# A nanobody against a bacterial ANTAR domain protein

A protein surface that mixes acids with hydrocarbon poses a double problem: a binder must cover the nonpolar groups without stripping polar ones of water and leaving them unpaired. This site, on a bacterial ANTAR domain-containing protein, has leucines among carboxylates on its helices, beside a loop of proline and alanines.

Target sequence: MPDQSTAGGNDTGPYFAELSKALMSDHDVTGTLQRICDLSLEVVPAAAFSAITVRRRRGRLETLAHTDEIALRCDELQYEFEEGPCIASALEDEPYLILSTSDDQRFPLWGPKVADLGVHSLISVQLSAAAIDPDRDPLGAINLYATKVDTFTEEDLQRLIVYGVHAGNALATSHLVTTLGEAVERRHEIGVAQGVLLQRYGLDQEQAFETLQRYSSHANVKLRDVAALVIEQGGLPASYKDVAQES

Starting nanobody: QVQLQESGGGLVQAGGSLRLSCTVSGRTDGGNAMGWFRQAAGKGREFVAAMGWILGNTYHTDSVKGRFTISKDSAKNTMYLQMNSLKPEDTAVYYCAHKGSLGQLMDGTGRYNWGQGTQVTVSS

Predicted complex (target, then binder):
């Protein structure tokens, strides 16, 4: 077994600075997710594979990053059986250490199947931005997989828990940057929608803006969504009800 | 498609030093594990040292701890093995290796990407 005593786990400022730089080098969510996967295998060197499950808007869980097709396949079996540590970690603030996938009573359907794939132990922790926003829902979970039983220790789990906080914060920050970029794009769309109204109905710029605002207020939808509909249709919706249904 | 090229081997007296280099090219994905293995005549390849490319954590087999140091120069995409206090039993062909993870590299699972090897001979 390699000696890990020379590695700087959670102990020094230079280690955390290098980790933070590596996690924050991309501005999009997809790149950040993949970097979180890749770096996790250096943070917990005993791991062979990693994958990240993200919670989507409708409560669905989806694997959005992985380092190996075996990890993705293990996650997909969780969704098939509606059972697994990634599902559990993403929904509960509780880490999982599984010493033997074939024998773990918590996952009697999923565990034996991933053992058949050659995955015999794992750790799973929640990705959380609680340090930034303690009221925010969990972002998802990260799973680390190994090909032998008893691969991970409690120390490895604690290392991954701390990593999960840093990774969750990086992911939350990347999501915020993406959301701001979308806001800028929608302000541009408002201007385009005004142009459509000027061209089609002979409105001036102020009249066009006020018309968009009136539709937004009456339909109780964001101004940007009204603008997007105007652009798509090439004109005003027939009624405020139509705006609300389309949003 | 990672391609690896070792250099720096040669003949050295016992107690001497050598520095091996491994230039890495063709990488298109994120962080990966790199390492050194060696193969003495008539023996299998054995692990010598490894490091994570991004965070730089290093691992050495017991027989080389304190004598060998693995390192990197990211700007040159080059990994090094500084070998000090060389002994005749260090005589081997040294290979650099690449794997997707440190766990896979150190536990031998899956297939490695190997360089061509460089001979190190330590005379008594």
């Amino acid at each position: 077994m390699p000696d890990q005593s020379t590695a700087g786990g959670n102990d020094t400022g230079p280690y955390f600075a290098e980790l933070s730089k590596a996690l924050m080098s991309d501005h999009d969510v997809t790149g950040t997710l993949q970097r979180i996967c890749d770096l996790s295998l250096e943070v917990v060197p005993a791991a062979a594979f990693s994958a990240i499950t993200v919670r989507r808007r409708r409560g669905r869980l989806e694997t959005l990053a992985h380092t190996d097709e075996i990890a993705l396949r293990c996650d997909e079996l969780q969704y098939e059986f509606e059972e697994g540590p990634c599902i559990a970690s993403a929904l509960e603030d509780e880490p999982y250490l599984i010493l033997s996938t074939s024998d773990d009573q918590r996952f009697p359907l999923w565990g034996p199947k991933v053992a058949d794939l050659g995955v015999h132990s794992l750790i799973s922790v929640q990705l959380s931005a609680a340090a930034i926003d303690p009221d925010r829902d969990p972002l998802g979970a990260i799973n680390l997989y190994a090909t032998k039983v008893d691969t991970f220790t409690e120390e490895d789990l604690q290392r991954l828990i701390v990593y999960g906080v840093h990774a969750g914060n990086a992911l939350a920050t990347s999501h915020l940057v993406t959301t701001l970029g979308e806001a800028v794009e929608r302000r541009h769309e408002i201007g385009v929608a005004q142009g459509v109204l000027l061209q089609r109905y002979g409105l001036d710029q102020e009249q066009a803006f006020e018309t968009l605002q009136r539709y937004s207020s009456h339909a109780n939808v964001k101004l940007r969504d009204v603008a997007a509909l105007v652009i798509e249709q090439g004109g005003l919706p027939a009624s405020y009800k139509d705006v609300a249904q389309e949003s | 498609q990672v391609q690896l090229q070792e250099s720096g081997g040669g003949l050295v007296q016992a107690g001497g030093s050598l520095r091996l280099s491994c230039t890495v090219s063709g990488r298109t994905d994120g962080g990966n594990a790199m390492g050194w293995f060696r193969q003495a005549a008539g023996k299998g390849r054995e692990f010598v040292a490894a490091m994570g490319w991004i965070l730089g954590n290093t691992y050495h087999t017991d027989s080389v701890k304190g004598r060998f140091t693995i390192s990197k120069d990211s700007a040159k995409n080059t990994m090094y093995l500084q070998m000090n206090s060389l002994k005749p039993e260090d005589t081997a062909v040294y290979y650099c290796a690449h794997k997707g993870s440190l766990g896979q590299l150190m536990d031998g699972t899956g297939r490695y990407n190997w360089g061509q090897g460089t001979q190190v001979t330590v005379s008594s």

Numbering is sequential along each chain, not by an antibody scheme. All structures and changes in binding described here are predictions, not measurements. Each design is built on the running best and compared with it, and its mutations are kept only if it takes over that role.

## The CDR2 tip and neighbouring loops

The first design carries T28L/L55F. The binder's T28, in CDR1, has no stable partner, while L55, in CDR2, lies against target Y15, E18, L19, L39 and E42 and hydrogen-bonds to E42 through its backbone. The design ranks far worse, and no reliable pose emerges. Suspicion falls on the well-surrounded L55, though the pair cannot separate the causes.

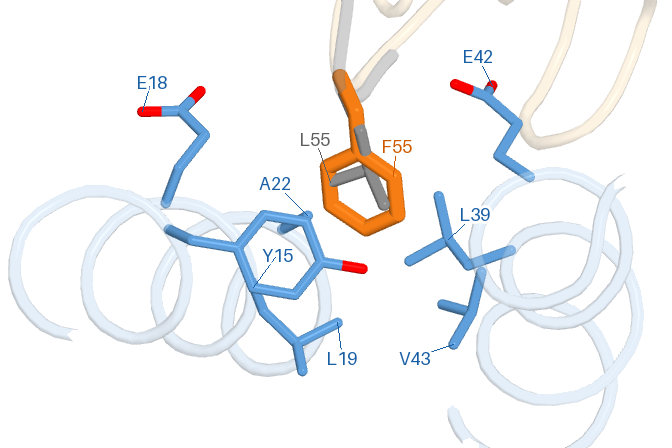
L55F near target Y15, L19, L39 and E42, with the old side chain gray, the new one orange and target residues blue. Here and below, any dashes link polar atoms that lie close in one sampled model; the text counts only contacts that most of the models share.

G100L adds a side chain to a CDR3 glycine that only grazes target L41. The result is a poorer predicted binder. The leucine merely brushes target L41 and T67, and although binder L55 gains contact with target V43, the added bulk apparently earns too little.

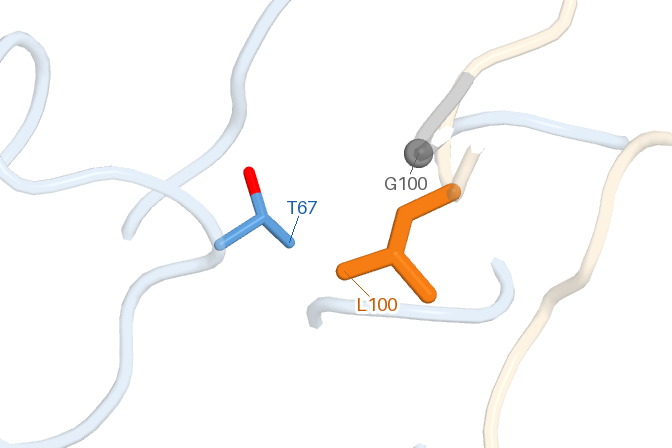
G100L beside target T67.

G52F/L55G enlarges a CDR2 glycine that brushes target E42 and removes the leucine side chain from its helical patch. This design falls far behind in the prediction, with no trustworthy placement. Lost nonpolar burial, crowding at position 52 or both could be responsible.

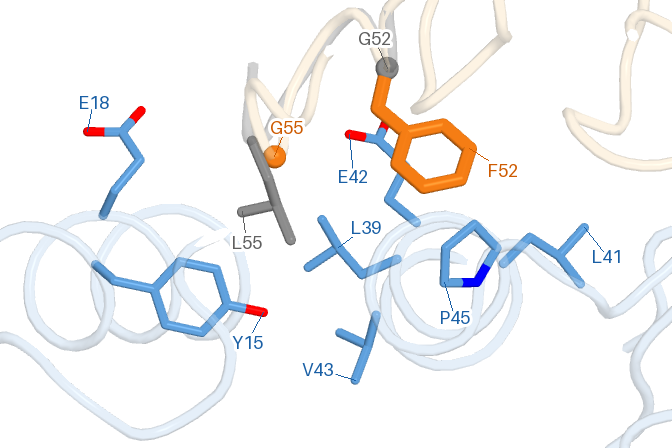
G52F/L55G laid onto the earlier design's pose, near target Y15, L39 and E42.

L55Y/Y59T puts a phenol in place of the same leucine and shortens the CDR2 tyrosine resting on target P45. It is far inferior by the score, and its pose is uncertain. Two nonpolar contacts change together, so neither can be singled out.

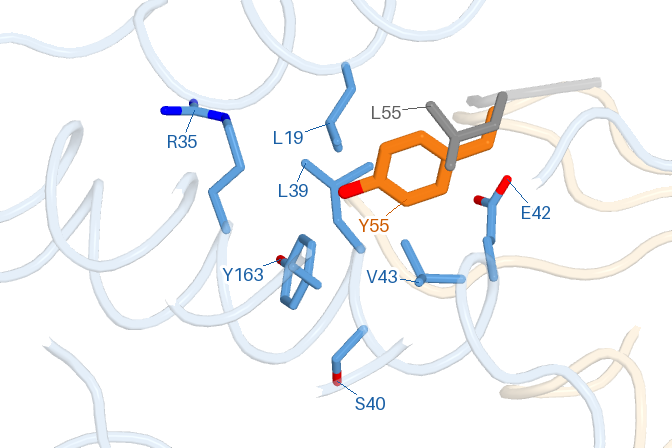
L55Y laid onto the earlier design's pose, near target L19, L39, E42 and V43.

## Around the acidic helix

G30A adds a methyl group in CDR1, where the glycine skims target D38. The design ranks about level with the running best. Alanine touches D38 just as lightly, and new hydrogen bonds between binder T58 and target S5 bring no evident gain.

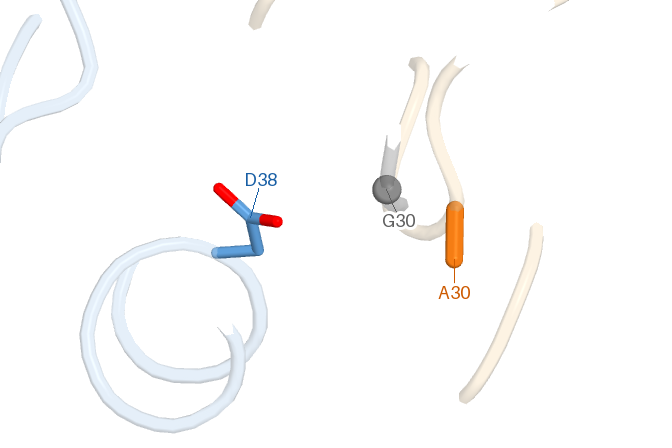
G30A beside target D38.

I54V/R111A trims a CDR2 isoleucine lying against target L39 and E42 and removes a CDR3 arginine with no lasting target contact. The design comes out ahead in the prediction and becomes the running best. V54 keeps the L39 contact and the backbone hydrogen bond to E42 but no longer presses against that glutamate, while A111 remains unengaged. Less hydrocarbon beside a carboxylate may help, but the arginine's removal could also matter.

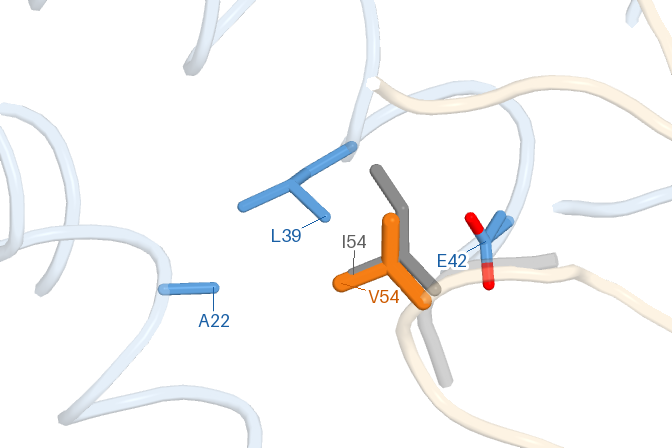
I54V near target A22, L39 and E42.

## The helical patch and the approach to L41

L55F is now tried alone, replacing the leucine that sits among target Y15, E18, L19, L39 and E42. It is a much poorer predicted binder and cannot be placed with confidence. This mutation therefore suffices for a large loss. Both residues are hydrophobic, so shape is the likely issue: a flat, rigid ring may not fit where a branched chain does.

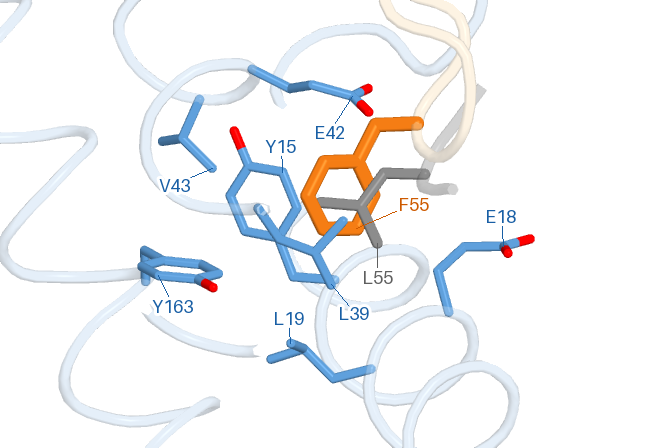
L55F among target Y15, E18, L19, L39 and E42.

G100L returns on the new background, where the glycine still makes only glancing contact with target L41. The design ranks worse. This time the leucine settles against target L41 and T67, so extra contact is no guarantee of improvement. Glycine may allow a loop conformation that leucine strains.

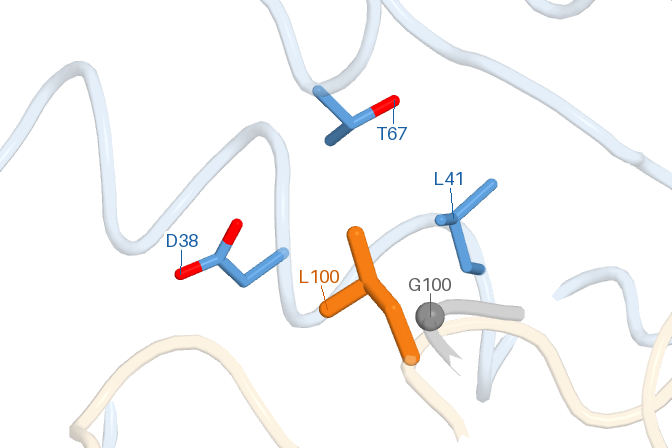
G100L near target D38, L41 and T67.

L55F/G100L changes both the leucine on the helical patch and the glycine near target L41. By the score it is greatly inferior, and no dependable pose results. The loss resembles that of L55F alone, with no sign of compensation.

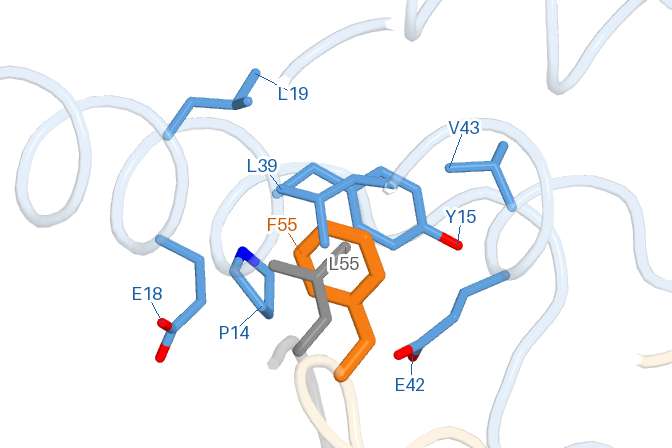
L55F near target Y15, L19, L39 and V43.

N32T/G100L alters a CDR1 asparagine that grazes target E42, together with the glycine by target L41. It comes out behind in the prediction. T32 stays in faint contact with E42, and L100 leans on target T67. Since G100L alone also loses ground, little can be concluded about threonine.

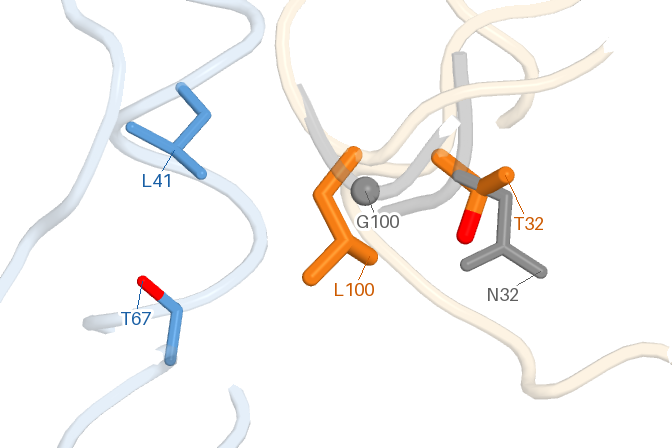
N32T/G100L, with target L41 and T67 drawn.

## CDR3 along the proline and alanine loop

S101T adds a methyl group to a serine that nestles against target L41 and A48 and, in the running best, hydrogen-bonds to the backbone of target A47. The design ranks much worse. Threonine keeps that bond and the A48 contact but loses L41, and binder Q104 parts from A48. A branch so close to the backbone probably prevents the loop from seating closely.

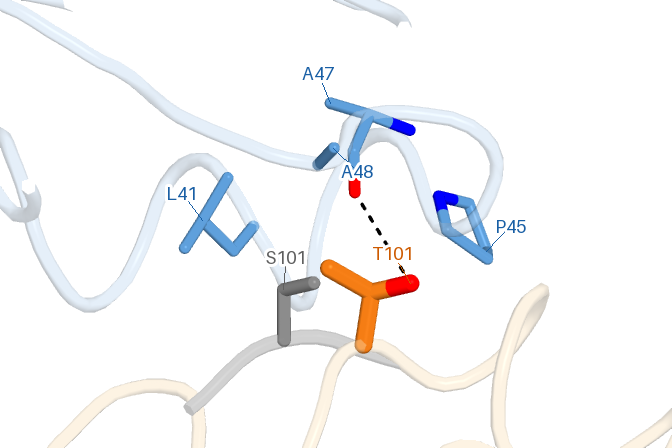
S101T among target L41, P45, A47 and A48.

L102F places an aromatic ring where the binder's leucine covers target P45. The outcome is a poorer predicted binder. The ring still meets P45, binder F47 and M106 reach target P2, and binder K65 forms a salt bridge with target D3. These contacts do not explain the decline.

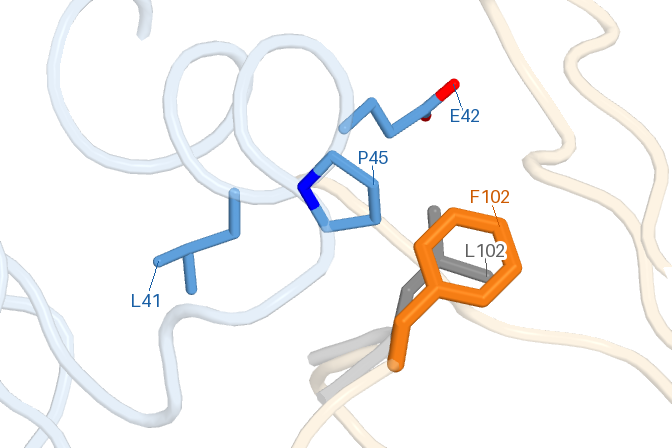
L102F near target L41, E42 and P45.

L102I moves the branch point of that same leucine on target P45. The prediction is essentially unchanged. Isoleucine holds the proline, and the binder's K65 and M106 again meet target D3 and P2. Position 102 seems to prefer an aliphatic chain of this size, with latitude in its branching.

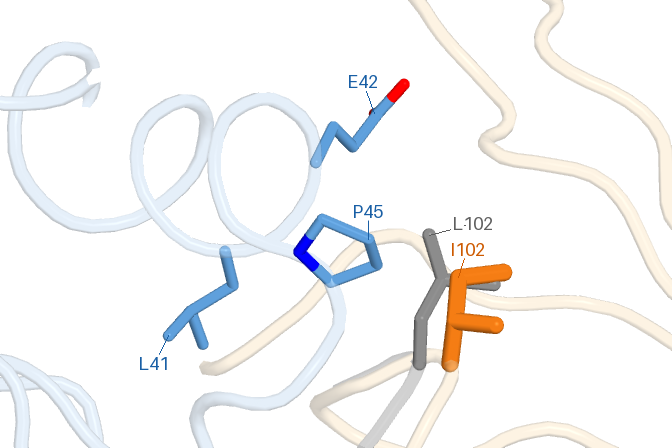
L102I near target L41, E42 and P45.

## The flanks of CDR2

V54H puts an imidazole in place of the valine that touches target L39 and bonds to target E42 through its backbone. The design is inferior by the score. Histidine retains both interactions and also lies against E42, while binder L55 loses target E18. The larger ring may displace its neighbour, in keeping with valine doing well here.

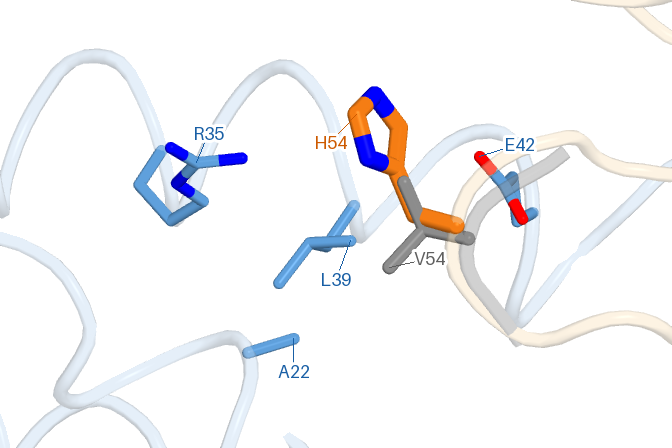
V54H near target A22, R35, L39 and E42.

N57Q lengthens a binder amide that rests against target Y15. It ranks neither better nor worse to any real degree. Glutamine makes the same contact, suggesting room for either length.

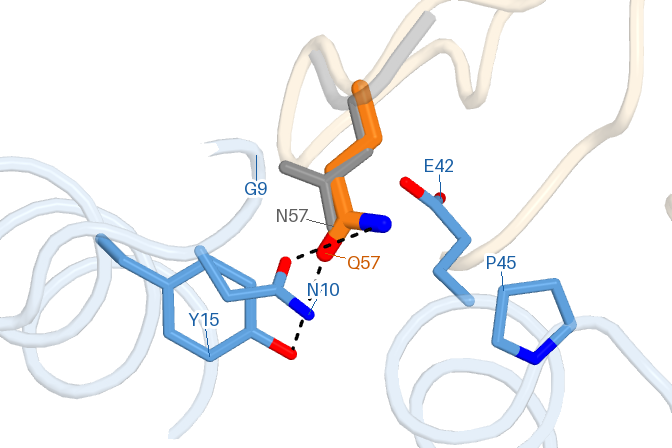
N57Q near target Y15, E42 and P45.

## The contacts at P45 and A46

Y59K/G103I replaces the tyrosine on target P45 and a CDR3 glycine whose backbone hydrogen-bonds to that proline's backbone. The design comes out about even, although the pose shifts. K59 finds no steady partner, and I103 meets target A46 but lacks the bond to P45. Binder W53 and N57 gain hydrogen bonds to target E42, while binder L55, S101 and L102 lose their links to target E18, A47 and P45, respectively. Gains and losses may cancel.

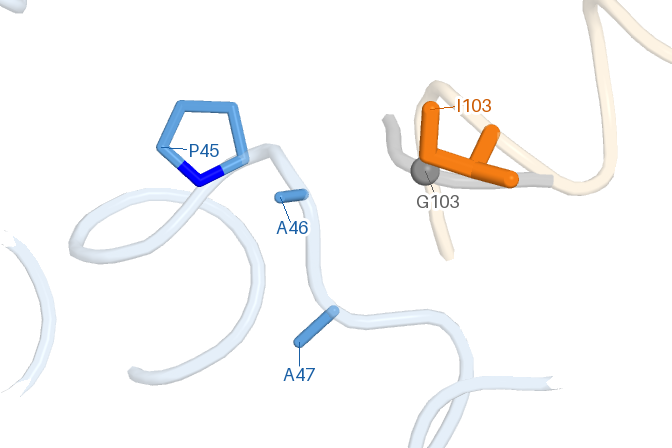
G103I beside target P45, A46 and A47.

G103A gives just a methyl group to the glycine bonded to target P45. It is a better predicted binder and becomes the running best. Alanine preserves the backbone hydrogen bond and adds contact with target A46, although binder S101 loses its bond to target A47. A methyl seems enough to reach A46 without the rearrangement seen in the design containing isoleucine.

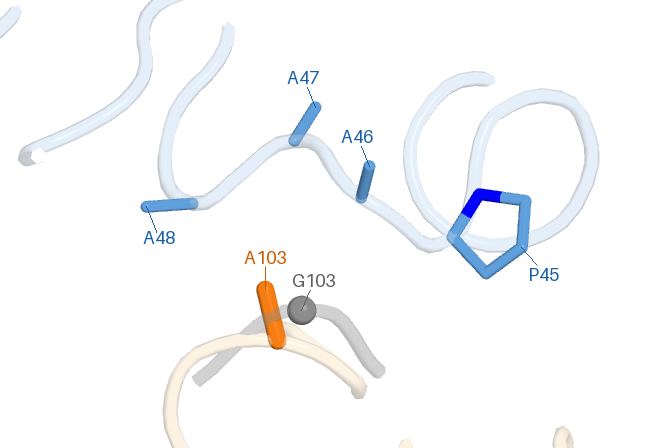
G103A beside target P45, A46, A47 and A48.

## The interface as a whole

The best design overall carries I54V/G103A/R111A. It ranks far better than the starting nanobody, and its interface is predicted with moderate confidence.

Final nanobody: QVQLQESGGGLVQAGGSLRLSCTVSGRTDGGNAMGWFRQAAGKGREFVAAMGWVLGNTYHTDSVKGRFTISKDSAKNTMYLQMNSLKPEDTAVYYCAHKGSLAQLMDGTGAYNWGQGTQVTVSS

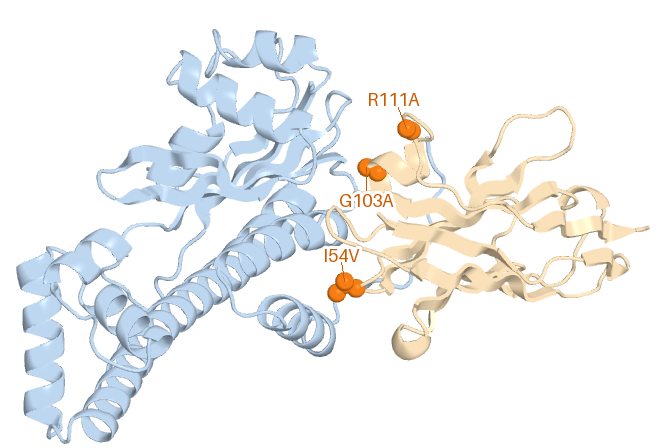
The final complex, with the target pale blue, the binder pale orange and side chains that differ from the start as orange spheres.

On the target's helices, the predictions favor leucine at binder position 55, against Y15, E18 and L19, and a compact nonpolar residue at 54, against L39. The backbones of both binder residues hydrogen-bond to target E42, as does binder N32.

Along the target's loop, they favor a small, unbranched serine at binder position 101, which in the final model touches target L41 and bonds to the backbone of A48. Position 102 takes leucine or isoleucine over target P45, and 103 does best with alanine, pairing with the P45 backbone and touching A46. Binder Y59 on target P45, binder Q104 on target A48 and a salt bridge from binder D107 to target K148 complete the interface, though none is tested alone.

The predictions argue against phenylalanine at binder positions 55 and 102, histidine at 54, leucine at 100 and threonine at 101, and every design that replaces L55 fares much worse. They favor closely fitting, modest side chains that preserve the backbone hydrogen bonds, over bulk added to gain contact.